# Fitting a Nanobody to a Mixed Hydrophobic and Basic Surface

An exposed β-sheet that carries both hydrophobic and positively charged side chains poses a double problem: a binder must cover the nonpolar groups while leaving the charges either solvated or paired. The target here, UPF0250 protein GNH96_02860 from Methylococcus, presented such a surface to a 119-residue nanobody. Nothing was measured in a laboratory, and every structure and outcome was a computational prediction.

Target sequence: MSLDELLDFPCEFPIKVFGSAEGGFAASVEAAVRLAAPELEEVSVTVRASGGGRFVAVTVTITASSQAQIEAIYGRIGTLPGVLMVL

Starting nanobody: QVQLAETGGGLVQPGGARTLSCAASESLLNLALVGWYRQAPGKPRELVAEIRRNGRIVYGDSLKGRFTISRDNAANTVNLQMNNLAPEDTALYYCNALGFEDDDLIQYWGQGTQVTVSS

The two are predicted to dock like this:
Amino acid sequence: MSLDELLDFPCEFPIKVFGSAEGGFAASVEAAVRLAAPELEEVSVTVRASGGGRFVAVTVTITASSQAQIEAIYGRIGTLPGVLMVL
Amino acid sequence: QVQLAETGGGLVQPGGARTLSCAASESLLNLALVGWYRQAPGKPRELVAEIRRNGRIVYGDSLKGRFTISRDNAANTVNLQMNNLAPEDTALYYCNALGFEDDDLIQYWGQGTQVTVSS
Repeated sequence: MSLDELLDFPCEFPIKVFGSAEGGFAASVEAAVRLAAPELEEVSVTVRASGGGRFVAVTVTITASSQAQIEAIYGRIGTLPGVLMVL
Repeated sequence: QVQLAETGGGLVQPGGARTLSCAASESLLNLALVGWYRQAPGKPRELVAEIRRNGRIVYGDSLKGRFTISRDNAANTVNLQMNNLAPEDTALYYCNALGFEDDDLIQYWGQGTQVTVSS
């Protein structure tokens, strides 16, 4: 079942990215999101420690407009150095 | 709850080799990463090597290519091949894993296995 069948767009869509606790990771995630979906206006970013402080969980919440937009964002995030998991 | 069990420690002559093995109580494919740390007397615990779920390997900075980590998903084990061992490699070696629970990464540790390189 595709996301188009499960979601009514536009909708709030949280994307959680686990990655290196080194400085700048959250900014890199936000940049990847904006590059993948330049039409986005607001992007909410929260960060918390994870994995015993070795990693961070970055939650980027967007107003998603389509399944294709979400897929483009996940694809770009997946190429970032320091990414452990994208949910 | 992930349980980790290390084997393969012991006394080794300088220049020798040894393989450590870590058995996990659940599939390695369900873990974000599995790897090895070590702690020498009087020193902080340091990363030796880890394999991430996608197969990416990270080695600790001080190993100079002497150690190789590998994963056997069928046997559910992670192995550390150590070559050209020296007295500075004497340490307690721990298996480490990150698992997912409730949208977070949870750290698990084995009890450790001692590797002692004679001086």

Residues were numbered sequentially along each chain, without an antibody numbering scheme. All three binding loops of the starting nanobody met the target. In CDR1, Ala32 touched target Leu84 and Leu33 touched target Phe55. In CDR2, Arg52 and Arg53 lay against target Leu84 and Met85, while Glu50 formed a salt bridge with target Arg54. From CDR3, Leu98, Phe100 and Leu105 covered the target's Phe18 and Phe55 between them, and Asp103 through Leu105 made polar contacts along the target segment from Arg48 to Gly51.

## Design 1: R53T+F100Y

After R53T+F100Y, the binder was predicted to bind more tightly than the starting design. Tyr100 kept the phenylalanine's contacts with target Phe18 and Met85 and also reached Leu87. In CDR2, the short Thr53 gave up the arginine's contact with target Met85 and only grazed Leu84. Wider coverage of the hydrophobic strands was a plausible cause, although neither edit was tested alone. Both were carried forward.

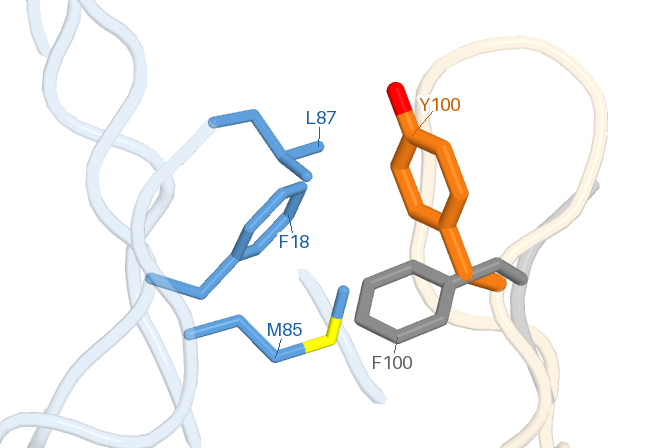
F100Y is shown with the old side chain in gray, the new one in orange, and target Phe18, Met85 and Leu87 in blue. Only one of the repeated predictions is pictured each time, with dashes for its possible hydrogen bonds; only those that persist from model to model count as bonds in the text.

## Design 2: R52L+Y100L+I106V

Upon R52L+Y100L+I106V, the complex was predicted to form less readily. Leu100 lost target Met85, and Leu52 kept target Leu84 but lost the Phe55 contact that arginine had made in Design 1. Binder position 106 had no lasting contact either way. Binder Asp103 also lost its salt bridges to target Lys16 and Arg48. These losses may have outweighed any relief from removing a positive charge near target Arg54, and the edits were dropped.

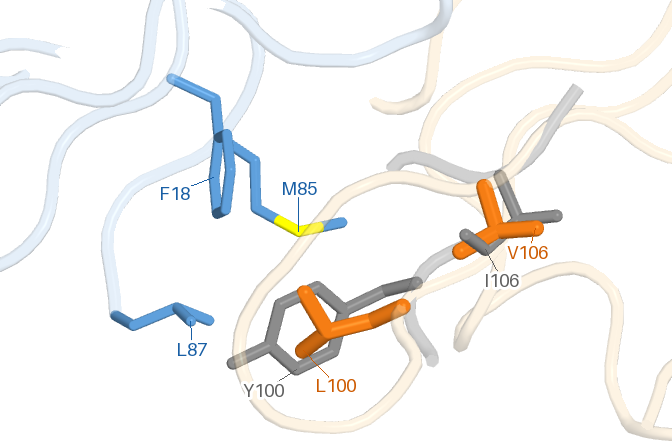
Y100L+I106V is shown with target Phe18, Met85 and Leu87.

## Design 3: R52K+D103E+L105Y

The prediction for R52K+D103E+L105Y was strongly affinity-reducing. Asp103 had bridged target Lys16 and Arg48, while Leu105 had rested on target Phe18 and Phe55 with its backbone hydrogen-bonded to Ser50 and Gly51. The variant could not be placed reliably, so its contacts were unknown. Since all charges were preserved, a poorer fit was the likelier explanation. None of the edits was kept.

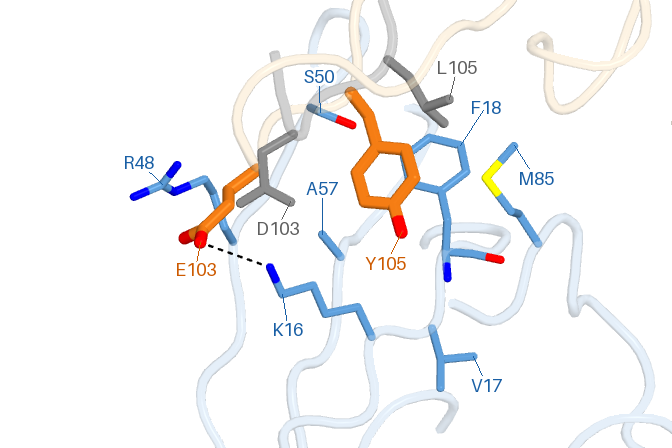
L105Y+D103E appears among target residues including Lys16, Phe18, Arg48 and Ser50.

## Design 4: R52K+N54T+D103S+D104L

It seemed that R52K+N54T+D103S+D104L left predicted affinity far lower, and no dependable binding geometry emerged. Binder Asn54 had made no stable contact, but Asp103 and Asp104 had both paired with target Arg48, and Asp104 had also hydrogen-bonded to target Ser50. Removing both carboxylates probably left this basic patch without partners, though the CDR2 edits could have contributed. The design was set aside.

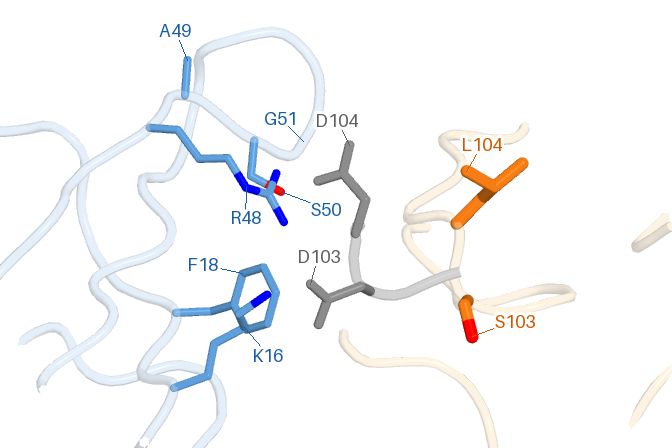
D103S+D104L is laid onto the earlier design's pose, near target Lys16, Arg48 and Ser50.

## Design 5: L33M+T53Y+D104I

The complex bearing L33M+T53Y+D104I was predicted to be much looser than that of the best design so far, and its arrangement was uncertain. Isoleucine could supply neither Asp104's salt bridge to target Arg48 nor its side-chain hydrogen bond to target Ser50. The other edits changed residues beside target Phe55 and Leu84, so the cause could not be isolated. All three were discarded.

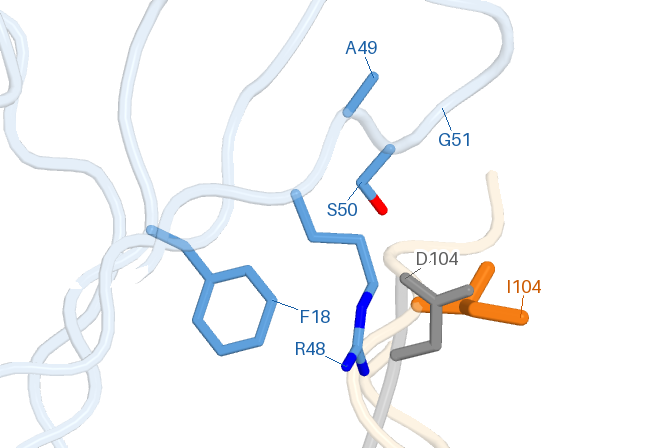
D104I is shown with target Phe18 and Arg48 through Gly51.

## Design 6: L105Y

After L105Y alone, the binder was expected to bind far more loosely, and it had no well-defined position on the target. Leu105 had combined packing against target Phe18 and Phe55 with backbone hydrogen bonds to Ser50 and Gly51. A long, rigid phenol presumably could not fit while the backbone stayed close enough to bond. This rejected edit could by itself have accounted for Design 3.

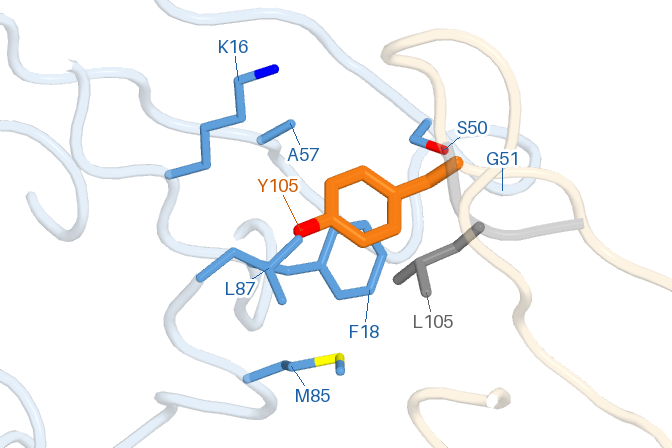
L105Y appears among target residues including Phe18, Ser50, Gly51 and Met85.

## Design 7: D103M+L105Y

Upon D103M+L105Y, the modelled complex formed much less readily, with no trustworthy geometry. Methionine removed the charge that had paired with target Lys16 and Arg48, and it did not rescue the tyrosine. Its own cost could not be read beside an edit already so damaging. Design 1 remained the best design so far.

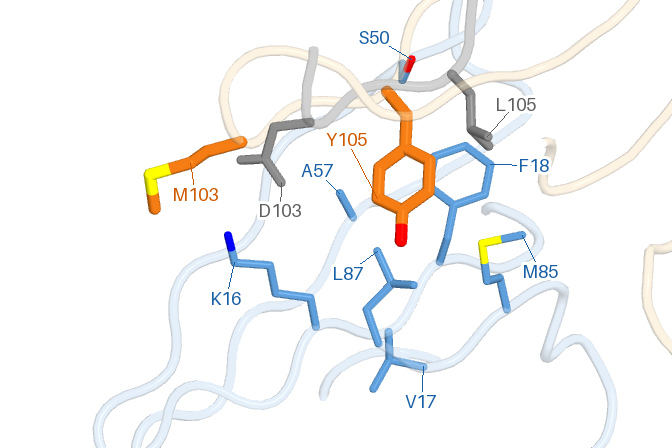
L105Y+D103M is shown near target Lys16, Phe18, Ser50 and Met85.

## Design 8: L105G

L105G was classed as strongly affinity-reducing in the prediction, and no reliable bound structure was found. Glycine retained the backbone groups that had bonded to target Ser50 and Gly51, but it added flexibility and offered nothing to cover Phe18 and Phe55. Together with L105Y, this suggested that the site needed filling by a side chain of limited size. Leucine was retained.

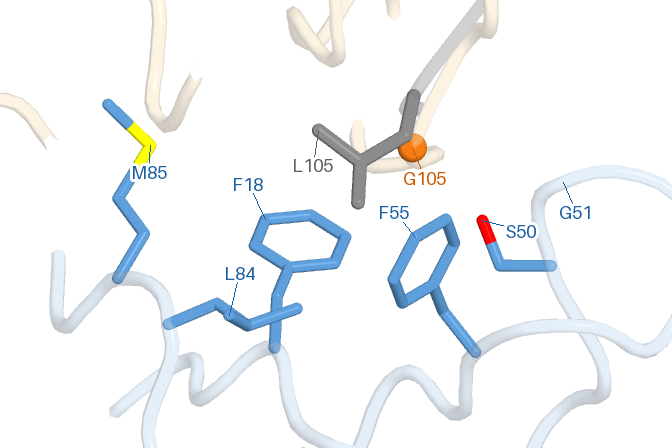
L105G is shown with target Phe18, Ser50, Gly51, Phe55, Leu84 and Met85.

## Design 9: L98V

It appeared that L98V left predicted affinity higher. The shorter valine stayed on target Phe55 but withdrew from Gly51, whose backbone gained a hydrogen bond from binder Gln107. Binder Leu33 and Leu105 both reached target Leu84, and binder Arg52 no longer sat near the like charge of target Arg54, although binder Asp103 lost some packing on target Lys16. Trimming one side chain apparently let its neighbours settle differently. The edit was carried forward.

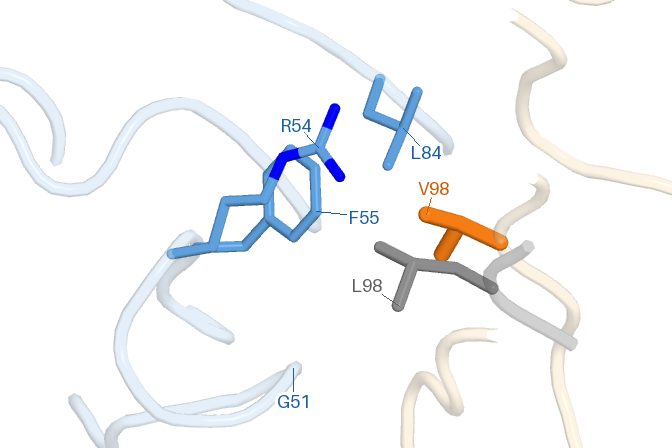
L98V is shown beside target Gly51, Arg54, Phe55 and Leu84.

## Design 10: N96K

With N96K, the computed complex was looser than with the best design so far. Asn96, at the base of CDR3, had hydrogen-bonded to target Arg54, whereas lysine found no stable partner. That arginine also lost its salt bridge with binder Glu50 and its packing with framework Tyr37. The added positive charge probably repelled it from these partners, and the edit was dropped.

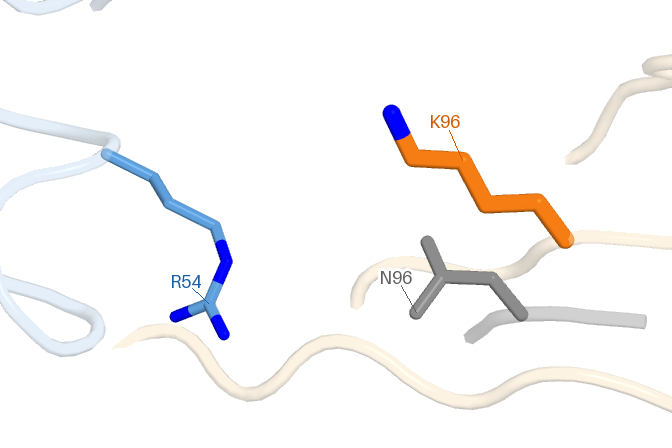
N96K is shown with target Arg54.

## Design 11: L29A+R52K+G99H

After L29A+R52K+G99H, the binder was predicted to bind more tightly. Lys52 lay against target Leu84 as arginine had, and binder positions 29 and 99 made no persistent contact before or after. Binder Tyr37 lost its packing on target Arg54. The contacts did not explain the gain, but the result made R52K a less likely culprit in Designs 3 and 4. All three edits were kept.

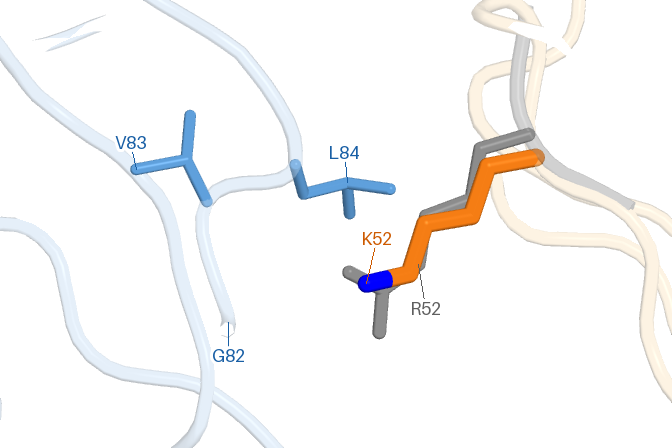
R52K is shown beside target Gly82, Val83 and Leu84.

## Design 12: L33Y+D103M+L105S

Upon L33Y+D103M+L105S, the complex was expected to form far less readily, and its structure was unresolved. Small, polar serine replaced the leucine that had covered target Phe18, Phe55 and Leu84. Methionine could not form salt bridges with target Lys16 and Arg48, and tyrosine added bulk where Leu33 had met target Phe55 and Leu84. Any of these might have been costly, and none was kept.

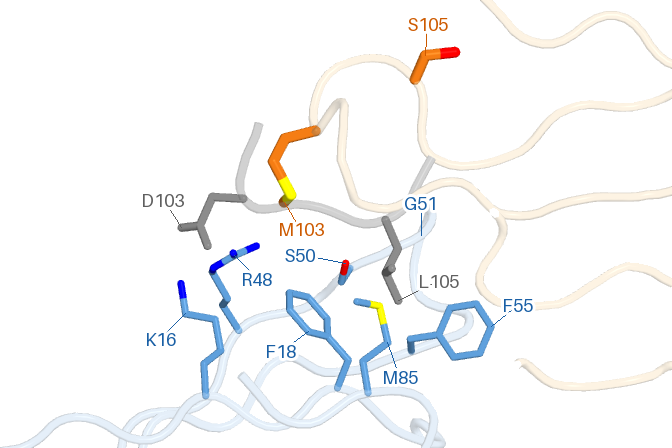
D103M+L105S is laid onto the earlier design's pose, near target Lys16, Phe18, Arg48 and Phe55.

## Design 13: L33N+R56S

The predicted effect of L33N+R56S was affinity-reducing. Polar Asn33 only brushed target Arg54 and Leu84, where leucine had packed against Phe55 and Leu84, and binder Leu105 also lost target Leu84. In CDR2, Ser56 gave up the arginine's light contact with the target loop from Leu80 to Val83. A thinner hydrophobic cluster was a reasonable explanation, though the two effects were not separated. Both edits were dropped.

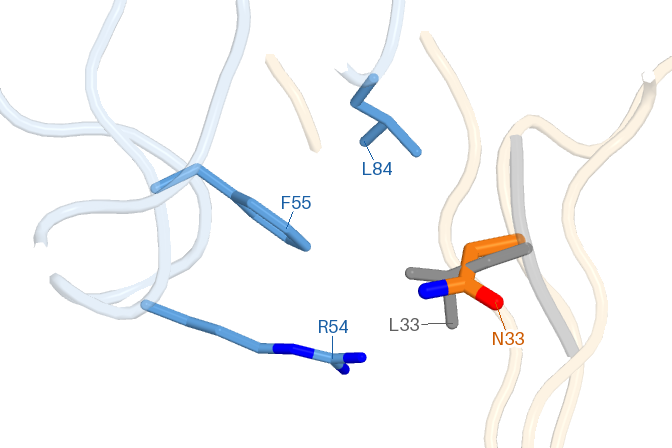
L33N is shown with target Arg54, Phe55 and Leu84.

## Design 14: L33E+K52W+R56L

It seemed that L33E+K52W+R56L left computed affinity lower. Glu33 traded hydrophobic packing for a salt bridge with target Arg54, Trp52 spread across target Ser20, Phe55 and Gly82 through Leu84, and Leu56 lost touch with the target. The new contacts perhaps failed to repay the cost of placing a carboxylate beside nonpolar groups. Design 11 remained the best design so far.

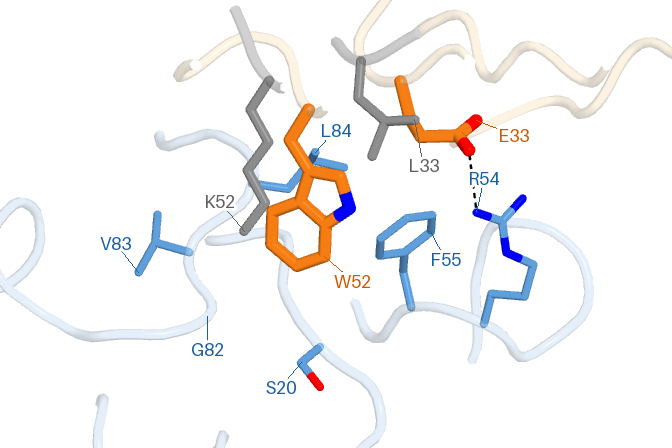
K52W+L33E is shown with target Ser20, Arg54, Phe55 and Gly82 through Leu84.

## Design 15: L33G+D103S

The complex bearing L33G+D103S was predicted to be far looser than that of the best design so far. Gly33 lost target Phe55 and scarcely reached Leu84. Ser103 preserved the backbone hydrogen bond to target Arg48 but lost the salt bridges to Lys16 and Arg48. Weakening the hydrophobic and charged regions together probably explained the size of the loss, and the design was discarded.

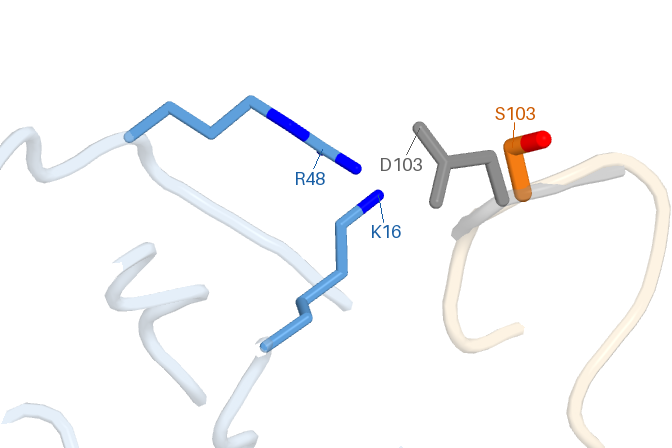
D103S is shown with target Lys16 and Arg48.

## Design 16: R56L+L105F

After R56L+L105F, the modelled binder bound much more loosely. Phe105 kept the leucine's contacts and added target Met85, but binder Leu33 lost both target Phe55 and Leu84. Leu56 again made no lasting contact with the target loop. The larger ring may have gained its contact at a neighbour's expense, although R56L could have shared the responsibility. Neither edit was kept.

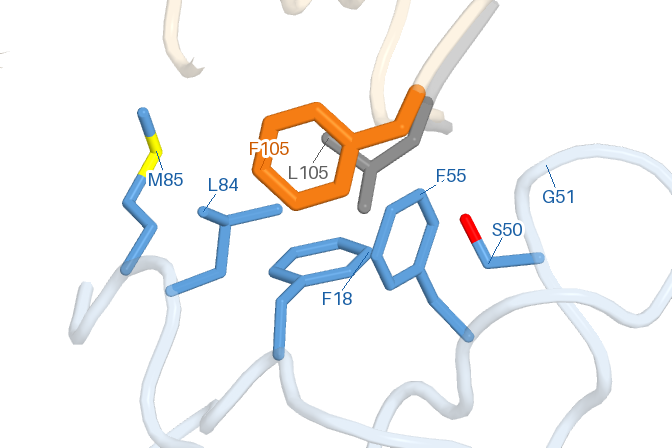
L105F appears among target Phe18, Ser50, Gly51, Phe55, Leu84 and Met85.

## Design 17: A32I+L105I+Q107D

Upon A32I+L105I+Q107D, the complex was predicted to form much less readily. Both isoleucines kept their predecessors' partners, yet binder Leu33 again lost target Phe55 and Leu84. Asp107 gave up the hydrogen bond to target Gly51 and formed a salt bridge with target Arg54, which lost its bridge to binder Glu50. The new acid may merely have competed for the arginine while the isoleucines disturbed nearby packing. The edits were rejected.

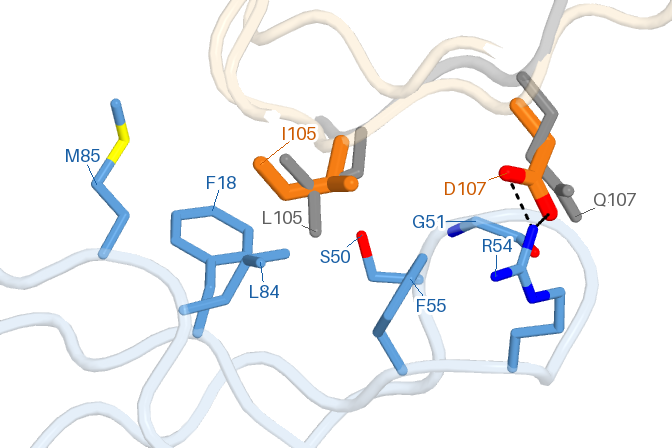
L105I+Q107D is shown near target Phe18, Gly51, Arg54, Phe55 and Leu84.

## Design 18: L28V

L28V was predicted to be affinity-neutral. Neither leucine nor valine at this CDR1 position made a stable contact with the target, so little change was a natural result of exchanging one aliphatic side chain for another. Design 11 remained the best design so far.

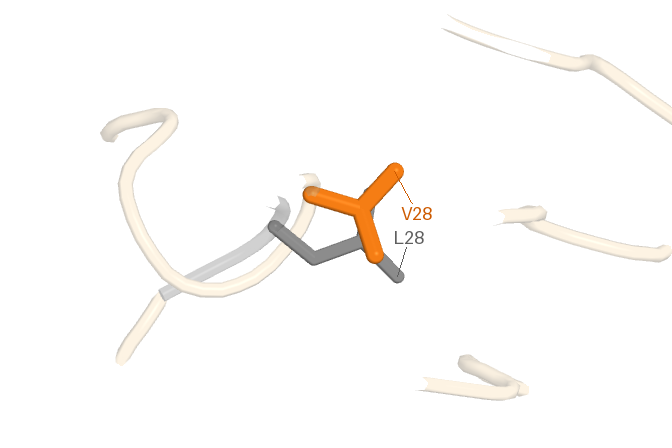
L28V is shown with no target residue close enough to be drawn.

## Design 19: L28V+T53I+V98Y+I106V

It appeared that L28V+T53I+V98Y+I106V left predicted affinity higher. Tyr98 lay against target Gly51, Arg54 and Phe55, where valine had met only Phe55. Ile53 gained slight contact with target Leu84 and Met85, while Val28 and Val106 made none that lasted. Binder Asn96 and Gln107 lost hydrogen bonds to target Arg54 and Gly51, respectively, and binder Leu33 lost target Leu84.

The broad tyrosine ring may have compensated for these losses, which would mean that Design 9 had not reflected a simple preference for small residues. No single edit could be credited, and all four were kept.

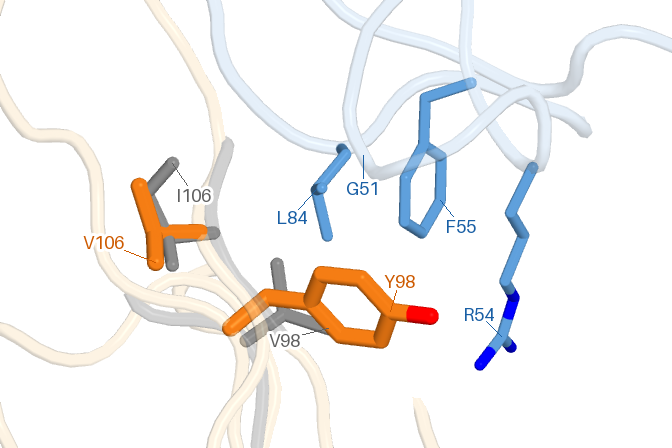
V98Y+I106V is shown with target Gly51, Arg54, Phe55 and Leu84.

## What the target wanted from a binder

Design 19 was the best overall, with a confidently modelled interface and far better predicted binding than the start. Its net edits were L28V+L29A+R52K+R53I+L98Y+G99H+F100Y+I106V.

Final nanobody: QVQLAETGGGLVQPGGARTLSCAASESVANLALVGWYRQAPGKPRELVAEIKINGRIVYGDSLKGRFTISRDNAANTVNLQMNNLAPEDTALYYCNAYHYEDDDLVQYWGQGTQVTVSS

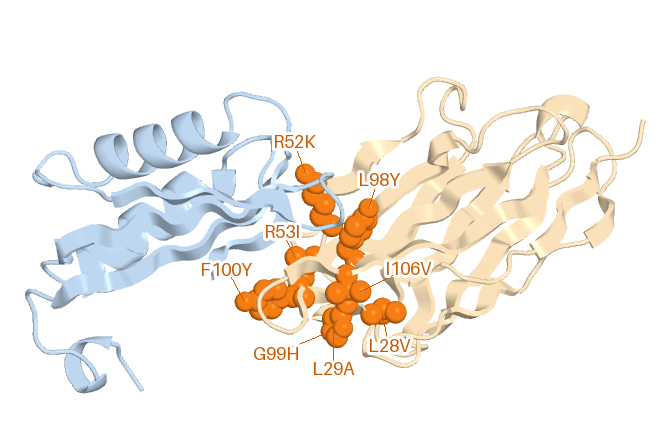
The final complex is shown with the target in pale blue, the binder in pale orange, and the side chains that differ from the start as orange spheres.

The predictions favored a closely fitted hydrophobic centre. Binder Leu105 covered target Phe18, Phe55 and Leu84 while its backbone bonded to Ser50 and Gly51, and binder Leu33 added packing on target Phe55. Every design that replaced either leucine fared worse, although only position 105 was tested alone. Around them, the best design placed tyrosine at 98 against target Gly51, Arg54 and Phe55, tyrosine at 100 over target Phe18, Met85 and Leu87, and Ala32 and Lys52 against target Leu84.

At the rim, the predictions favored acids facing the target's bases: Asp103 for target Lys16 and Arg48, Asp104 for target Arg48, and Glu50 for target Arg54. Binder Arg56 added hydrogen bonds to the target backbone from Thr79 to Pro81. The changes to avoid were aromatic or very small residues at binder position 105, a positive charge at 96 and, on the evidence of combined edits, loss of the CDR3 aspartates or of Leu33's packing on target Phe55.